The surface that the binder covers on this bacterial ImmA/IrrE family metallo-endopeptidase is formed mainly by β-strands bearing aliphatic and aromatic side chains, bordered by more polar loops. The binder is a nanobody (VHH) of 114 residues. All structures and binding outcomes described here are computed predictions, not experimental measurements.

The target sequence is: MDPIRRPPDLLVSAKQFLAWDRFPDLAIQLIRLDRPVGYFFPQGNAHPTVLLFYTDDRVREALFLLFHEVGHYLDEDTPAGSADPDLEAEQRAWRTGKELLAEFCEKEGLPLEWLSAYEDFARASLETYREKMR

The starting nanobody sequence is: QVQLQESGGGLVQAGGSLRLSCAASGSISSDAFMGWYRQAPGKQREFVAISAGGSTAYAGSVKGRFTISRDNAKNTVYLQMNSLEPEDTAVYYCNVLQGGKGYWGQGTQVTVSA

Structure prediction before any mutation:
Amino acid sequence: MDPIRRPPDLLVSAKQFLAWDRFPDLAIQLIRLDRPVGYFFPQGNAHPTVLLFYTDDRVREALFLLFHEVGHYLDEDTPAGSADPDLEAEQRAWRTGKELLAEFCEKEGLPLEWLSAYEDFARASLETYREKMR
Amino acid sequence: QVQLQESGGGLVQAGGSLRLSCAASGSISSDAFMGWYRQAPGKQREFVAISAGGSTAYAGSVKGRFTISRDNAKNTVYLQMNSLEPEDTAVYYCNVLQGGKGYWGQGTQVTVSA
Repeated sequence: MDPIRRPPDLLVSAKQFLAWDRFPDLAIQLIRLDRPVGYFFPQGNAHPTVLLFYTDDRVREALFLLFHEVGHYLDEDTPAGSADPDLEAEQRAWRTGKELLAEFCEKEGLPLEWLSAYEDFARASLETYREKMR
Repeated sequence: QVQLQESGGGLVQAGGSLRLSCAASGSISSDAFMGWYRQAPGKQREFVAISAGGSTAYAGSVKGRFTISRDNAKNTVYLQMNSLEPEDTAVYYCNVLQGGKGYWGQGTQVTVSA
């Protein structure tokens, strides 16, 4: 029996699209746990990494977090080693993630509604981030 | 603000055991992601083990040999490492993910000699 259950096909395809096809220096680690959480850490000196925790019943939300975190990886205005991006860096990451998600959605034949859902998710996440900064 | 301090690293012979501890300062939710990562020289930092809300996950390379446990009353996470191999040599970092933020310790060196 395989002791590790495969991640959802959509997340595997996104990992291949982002890491293998586009950004060979980026490590993407998909870890099944109790809720979707994305985190980009540039520390590691050699290999920037996106961690994506996911559940099988919230795969679209995990996908959105993955593209957002790759947005942080691509953000030239965030210093290497910084773990706490400011509000403007969050906004840039969501915008960059949207551009990549649009290309991925076109390639995979996903509905245009997913881009609108991504924008709604980003807006809600930014509002929560602003509340924490108070 | 969360600050993390790892301890328990050291030099051990292959086949031996070590127990790492990570004490967190500040408020940690019981469902926060607390875990361990490691980085060998010239390699990327890799996932080792995670605990969140009663769930755990392990990297395949350590499953069955390493056990993560957590004491929420002490804001402390532990990594019991058994059957250590030279390939486990690395700096081990504690991590907390909470509220959309990641907090890292400074790391503790584990060296496994043949």

Numbering runs sequentially along each chain and follows no antibody scheme. In the starting model, binder Phe33 of CDR1 lies against target Leu33, Arg35, Val37 and Phe53, and binder Asp31 makes a backbone hydrogen bond with target Arg35. Ile50 and Ala52 of CDR2 meet target Leu33, while Leu97 of CDR3 rests on target Tyr39 and Phe53. Framework residues, among them Tyr37, Phe47 and Trp104, extend the footprint. Every replacement is made in the nanobody, and each variant is built on and compared with the current lead, the best design up to that point.

The first variant combines p.Ala32Trp and p.Ala52Trp, and its predicted binding is much weaker than that of the starting design. Binder Ala32 only grazes target Arg35, whereas Ala52 sits against target Leu33. With two tryptophans, the nanobody cannot be placed reliably on the target. Crowding is plausible, but the two sites cannot be judged separately.

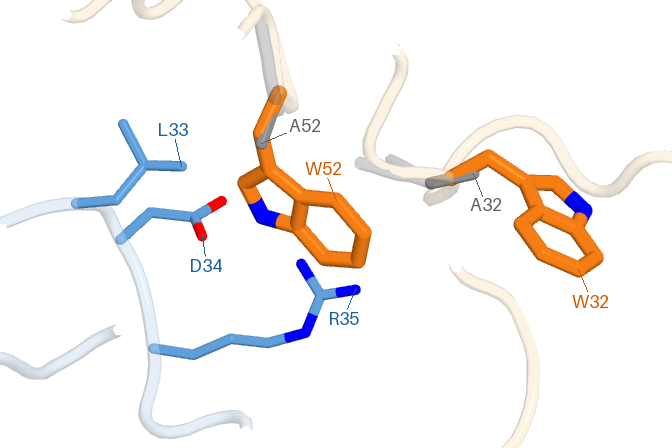
Replacements p.Ala32Trp and p.Ala52Trp laid onto the earlier pose, with old side chains gray, new ones orange, and target Leu33, Asp34 and Arg35 blue. The close-ups each come from a single predicted structure, whose polar contacts are dashed; only those that persist from model to model count as bonds in the text.

The p.Ala52Val replacement alone is predicted to hurt binding severely. No dependable binding geometry emerges, although valine adds just two methyl groups. This result and the preceding one suggest that binder position 52 has little spare room against target Leu33.

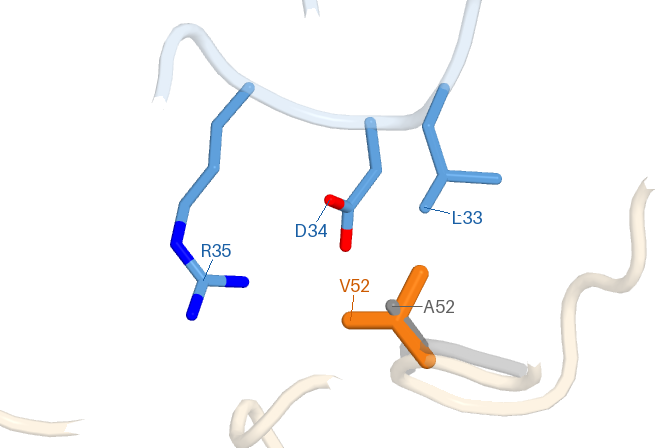
Replacement p.Ala52Val laid onto the earlier pose beside target Leu33, Asp34 and Arg35.

Carrying p.Asn95Phe, the modelled complex appears more stable, and this variant becomes the current lead. The asparagine has no consistent partner on the target, whereas the phenylalanine reaches target Tyr39 and Leu51. Covering these strand residues with a nonpolar ring probably outweighs the contacts lost by framework Arg45 and Phe47.

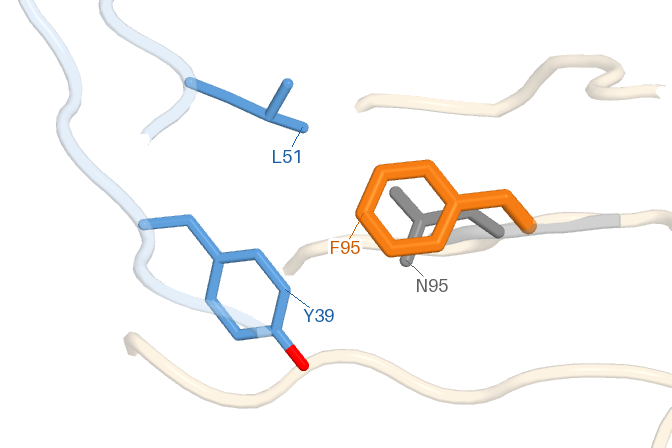
Replacement p.Asn95Phe with target Tyr39 and Leu51.

For p.Thr56Lys with p.Gly100Trp, the computed verdict is neutral for binding, and neither is kept. Binder residue 56 skims target Leu33 as either threonine or lysine. At position 100, tryptophan exchanges a marginal approach to target Tyr39 for packing against target Thr128 and Tyr129, so added contact need not bring a net benefit.

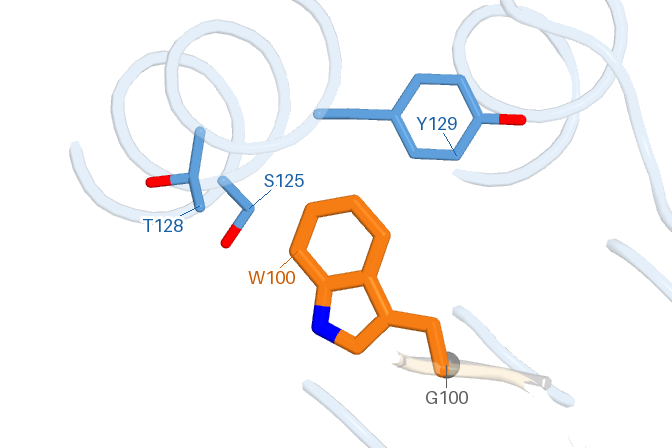
Replacement p.Gly100Trp with target Ser125, Thr128 and Tyr129.

With p.Gly102Ala, predicted binding is down. The alanine settles against target Tyr39, which the glycine only brushes, but binder Phe95 loses its hold on target Tyr39 and Leu51. The new methyl group seems to displace a more valuable interaction.

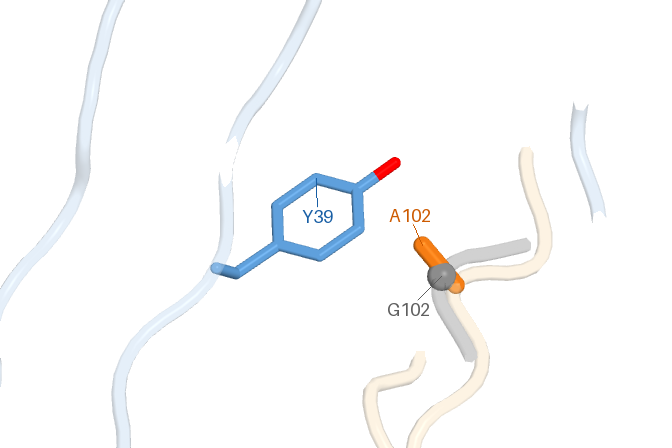
Replacement p.Gly102Ala with target Tyr39.

The p.Ser55Asn variant has predicted binding on par with that of the current lead and is not retained. The side chain shifts from target Leu33 to the adjacent Asp34, and binder Asp31 no longer packs against target Arg35. Either small polar residue appears acceptable beside this loop.

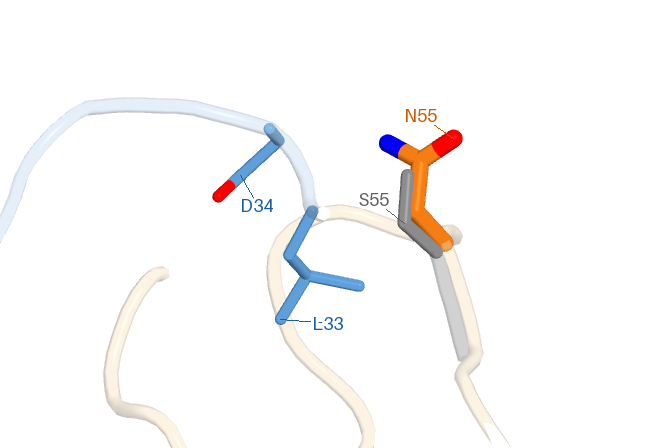
Replacement p.Ser55Asn with target Leu33 and Asp34.

Together, p.Phe33Trp and p.Thr56Leu are expected to hurt binding. The tryptophan keeps the partners of the phenylalanine, and residue 56 stays peripheral. However, binder Asp31 loses its hydrogen bond and packing with target Arg35, and binder Gln44 its hydrogen bond to target His47, while other framework contacts form. The larger ring may shift the nanobody, although its effect is not isolated.

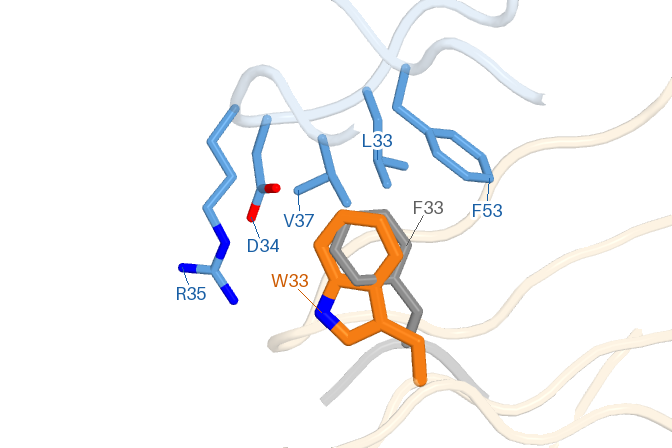
Replacement p.Phe33Trp with target Leu33, Arg35, Val37 and Phe53.

With p.Phe33Tyr and p.Ser55Phe, the modelled complex appears less stable than the current lead. Both new rings contact target Leu33 and Asp34, and the tyrosine hydrogen-bonds to that aspartate. Yet packing is lost between binder Ala52 and target Leu33, and between binder Asp31 and target Arg35. The added bulk may prevent these neighbours from seating closely.

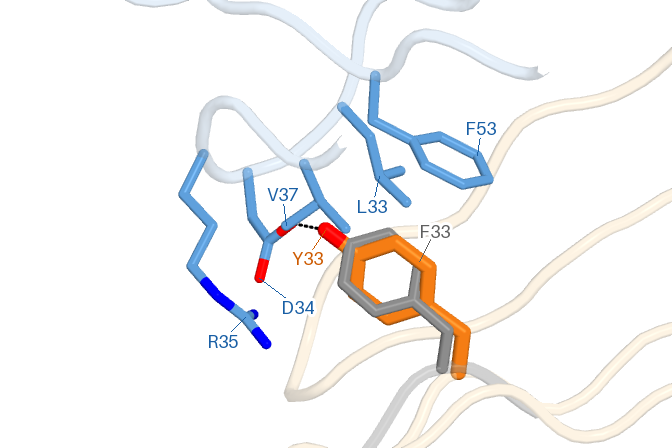
Replacement p.Phe33Tyr with target Leu33, Asp34, Arg35, Val37 and Phe53.

The prediction for p.Lys101Ser is neutral for binding, so the lysine stays. Serine hydrogen-bonds to target Asp84 where lysine lies against it, and binder Asp31 gains a salt bridge with target Arg35. A positive charge at binder position 101 therefore seems dispensable.

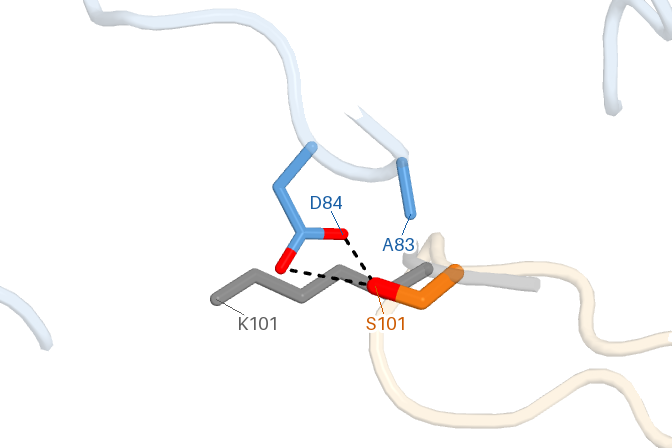
Replacement p.Lys101Ser with target Ala83 and Asp84.

For p.Phe95Asn with p.Gly100Ile, predicted binding is sharply down. Restoring asparagine gives up the packing on target Tyr39 and Leu51, and the isoleucine makes only glancing contact with target Glu90 and Tyr129. Binder Asp31, Ala52 and Ser55 also lose packing. The result agrees with the earlier benefit of Phe95, though the isoleucine may add to the loss.

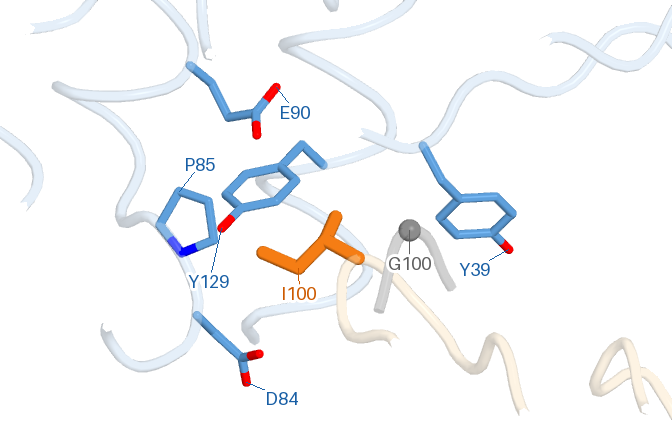
Replacement p.Gly100Ile with target Tyr39, Glu90 and Tyr129.

The variant bearing p.Asp31Lys and p.Phe95His has far weaker predicted binding than the current lead. It yields no trustworthy arrangement of the complex, so any explanation rests on the former contacts. Lysine would bring a positive charge beside target Arg35, and histidine would offer target Tyr39 and Leu51 a smaller, more polar ring.

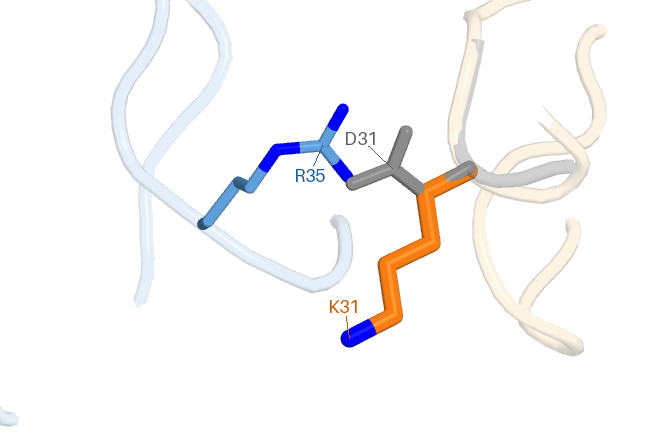
Replacement p.Asp31Lys laid onto the earlier pose beside target Arg35.

The pair p.Phe33Asn and p.Leu97Phe greatly hurts computed binding. In the lead, both original side chains lie on target Val37 and Phe53, but the placement of the variant is uncertain. Asparagine probably covers this nonpolar patch poorly, and phenylalanine may not fit the space that leucine fills; either could be responsible.

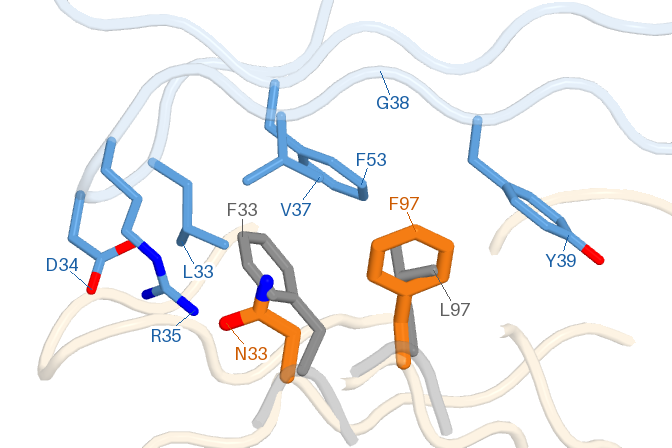
Replacements p.Phe33Asn and p.Leu97Phe laid onto the earlier pose near target Leu33, Val37, Tyr39 and Phe53.

Carrying p.Ser55Gly and p.Ala57Ser, the modelled complex appears more stable, and both replacements pass into the current lead. Glycine largely withdraws from target Leu33, while the new serine hydrogen-bonds to the backbone of target Arg32, which alanine scarcely reaches. Binder Gly54 gains a backbone hydrogen bond with target Asp34, and binder Asp31 a salt bridge with target Arg35. A more pliant CDR2 turn and an added hydroxyl may both contribute.

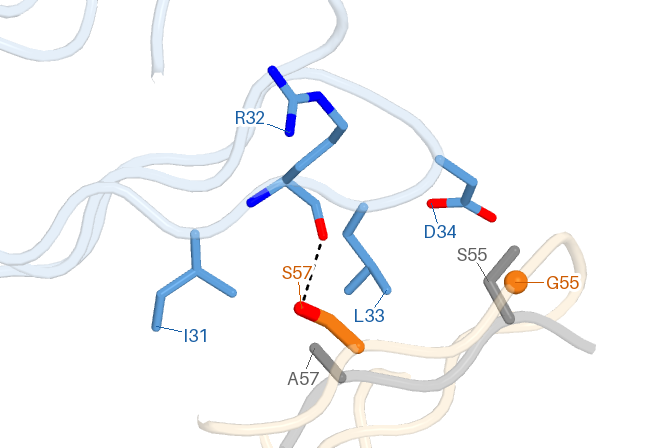
Replacements p.Ser55Gly and p.Ala57Ser with target Ile31, Arg32, Leu33 and Asp34.

On p.Gly53Ala with p.Gly102Ile, the computed verdict is strongly destabilizing. The two glycines lightly touch target Asp34 and Tyr39, respectively, and without them no reliable binding mode is found. Since even alanine is unfavourable at binder position 102, isoleucine plausibly crowds that site, although position 53 may matter too.

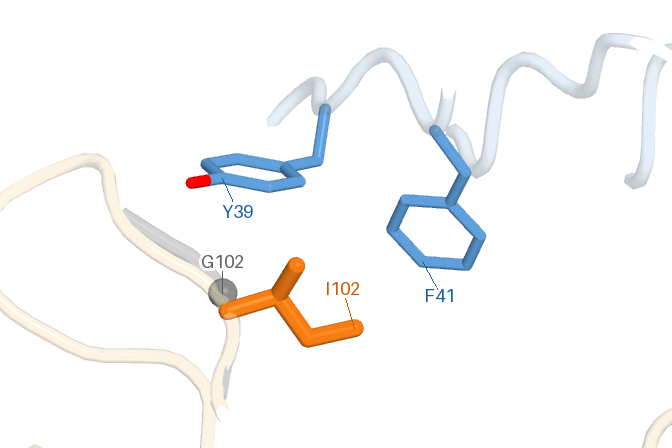
Replacement p.Gly102Ile with target Tyr39 and Phe41.

With p.Gly54Trp and p.Leu97Arg, predicted binding falls steeply. The new contacts cannot be assigned with confidence. Tryptophan could distort the turn where binder Gly54 bonds to target Asp34, and arginine would put a charge where leucine meets target Val37, Tyr39 and Phe53.

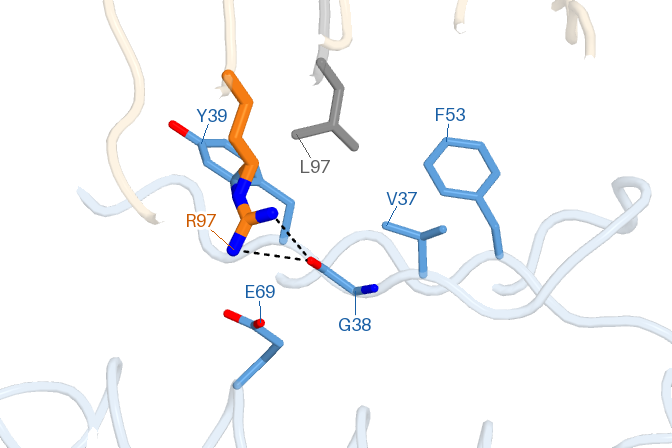
Replacement p.Leu97Arg with target Val37, Tyr39, Phe53 and Glu69.

The variant with p.Asp31Arg and p.Gly102Asn is predicted to bind much more weakly than the current lead. Its position on the target is again unresolved. Arginine would replace the salt bridge to target Arg35 with a meeting of like charges, while asparagine would add bulk beside target Tyr39.

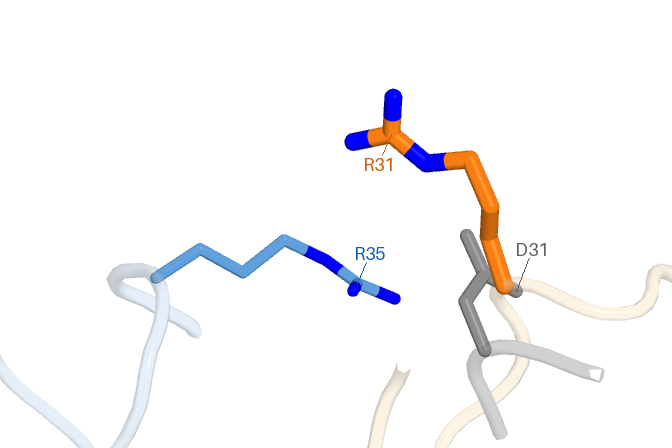
Replacement p.Asp31Arg with target Arg35.

The combination of p.Ile50Phe and p.Ser51Glu is predicted to help binding and is carried forward. The phenylalanine keeps contact with target Phe53 and trades target Leu33 for Ile31. The glutamate only brushes target Leu33, where serine has no lasting contact. Binder Phe33 and Ala52 now also meet target Asp34, although the hydrogen bonds of binder Gly54 and Ser57 disappear and binder Tyr37 leaves target Leu51. Better aromatic coverage of the strands is a reasonable explanation, but neither replacement is tested alone.

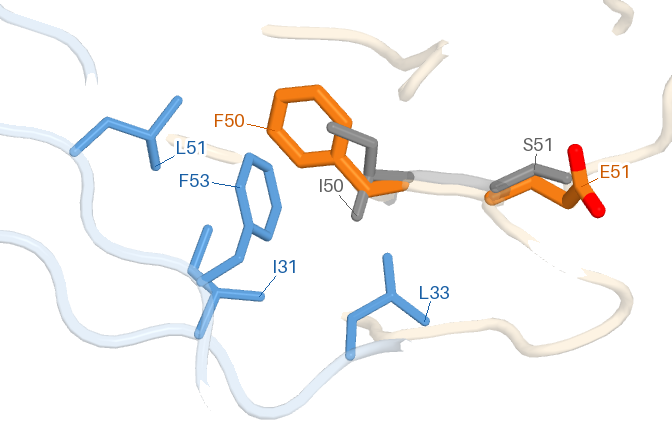
Replacements p.Ile50Phe and p.Ser51Glu with target Ile31, Leu33, Leu51 and Phe53.

This last variant is the best design overall, combining p.Ile50Phe, p.Ser51Glu, p.Ser55Gly, p.Ala57Ser and p.Asn95Phe. Its predicted binding is far better than that of the starting design, and its interface is modelled with confidence.

The final sequence is: QVQLQESGGGLVQAGGSLRLSCAASGSISSDAFMGWYRQAPGKQREFVAFEAGGGTSYAGSVKGRFTISRDNAKNTVYLQMNSLEPEDTAVYYCFVLQGGKGYWGQGTQVTVSA

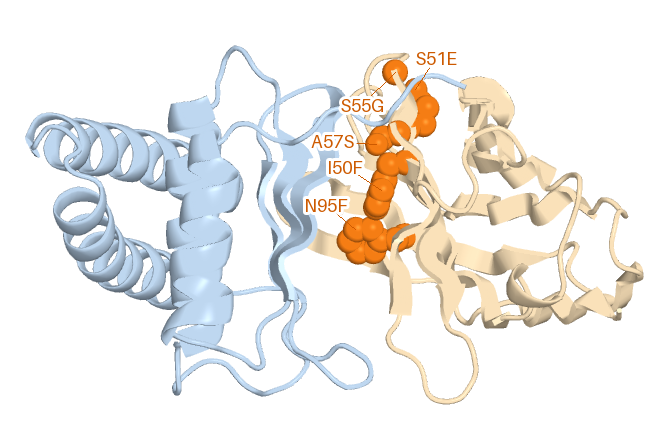
The whole final complex, with the target pale blue, the binder pale orange, and side chains that differ from the start as orange spheres.

The predictions favour a binder that covers the strand residues Ile31, Leu33, Val37, Tyr39 and Phe53 of the target with well-fitted nonpolar side chains. Here these are phenylalanines at binder positions 33, 50 and 95 and leucine at 97, of which only Phe95 has a benefit shown in isolation. Around this core, the favoured design keeps acidic Asp31 opposite target Arg35, and framework Tyr37, Gln39 and Gln44 hydrogen-bond to target Gln29, Asn45 and His47, respectively. Small binder residues are preferred where the chains approach closely, most clearly Ala52 and Gly102, and Gly55 with Ser57 is favoured as a pair. Binder positions 56, 100 and 101 tolerate some changes without evident gain.

The predictions argue against enlarging binder residue 52 or 102. On the less direct evidence of paired replacements, they also disfavour a positive charge at 31, a larger or more polar residue at 33 or 97, a polar residue at 95, and side chains on the glycines at 53 and 54. On this surface, a new contact has to be weighed against the packing that it displaces.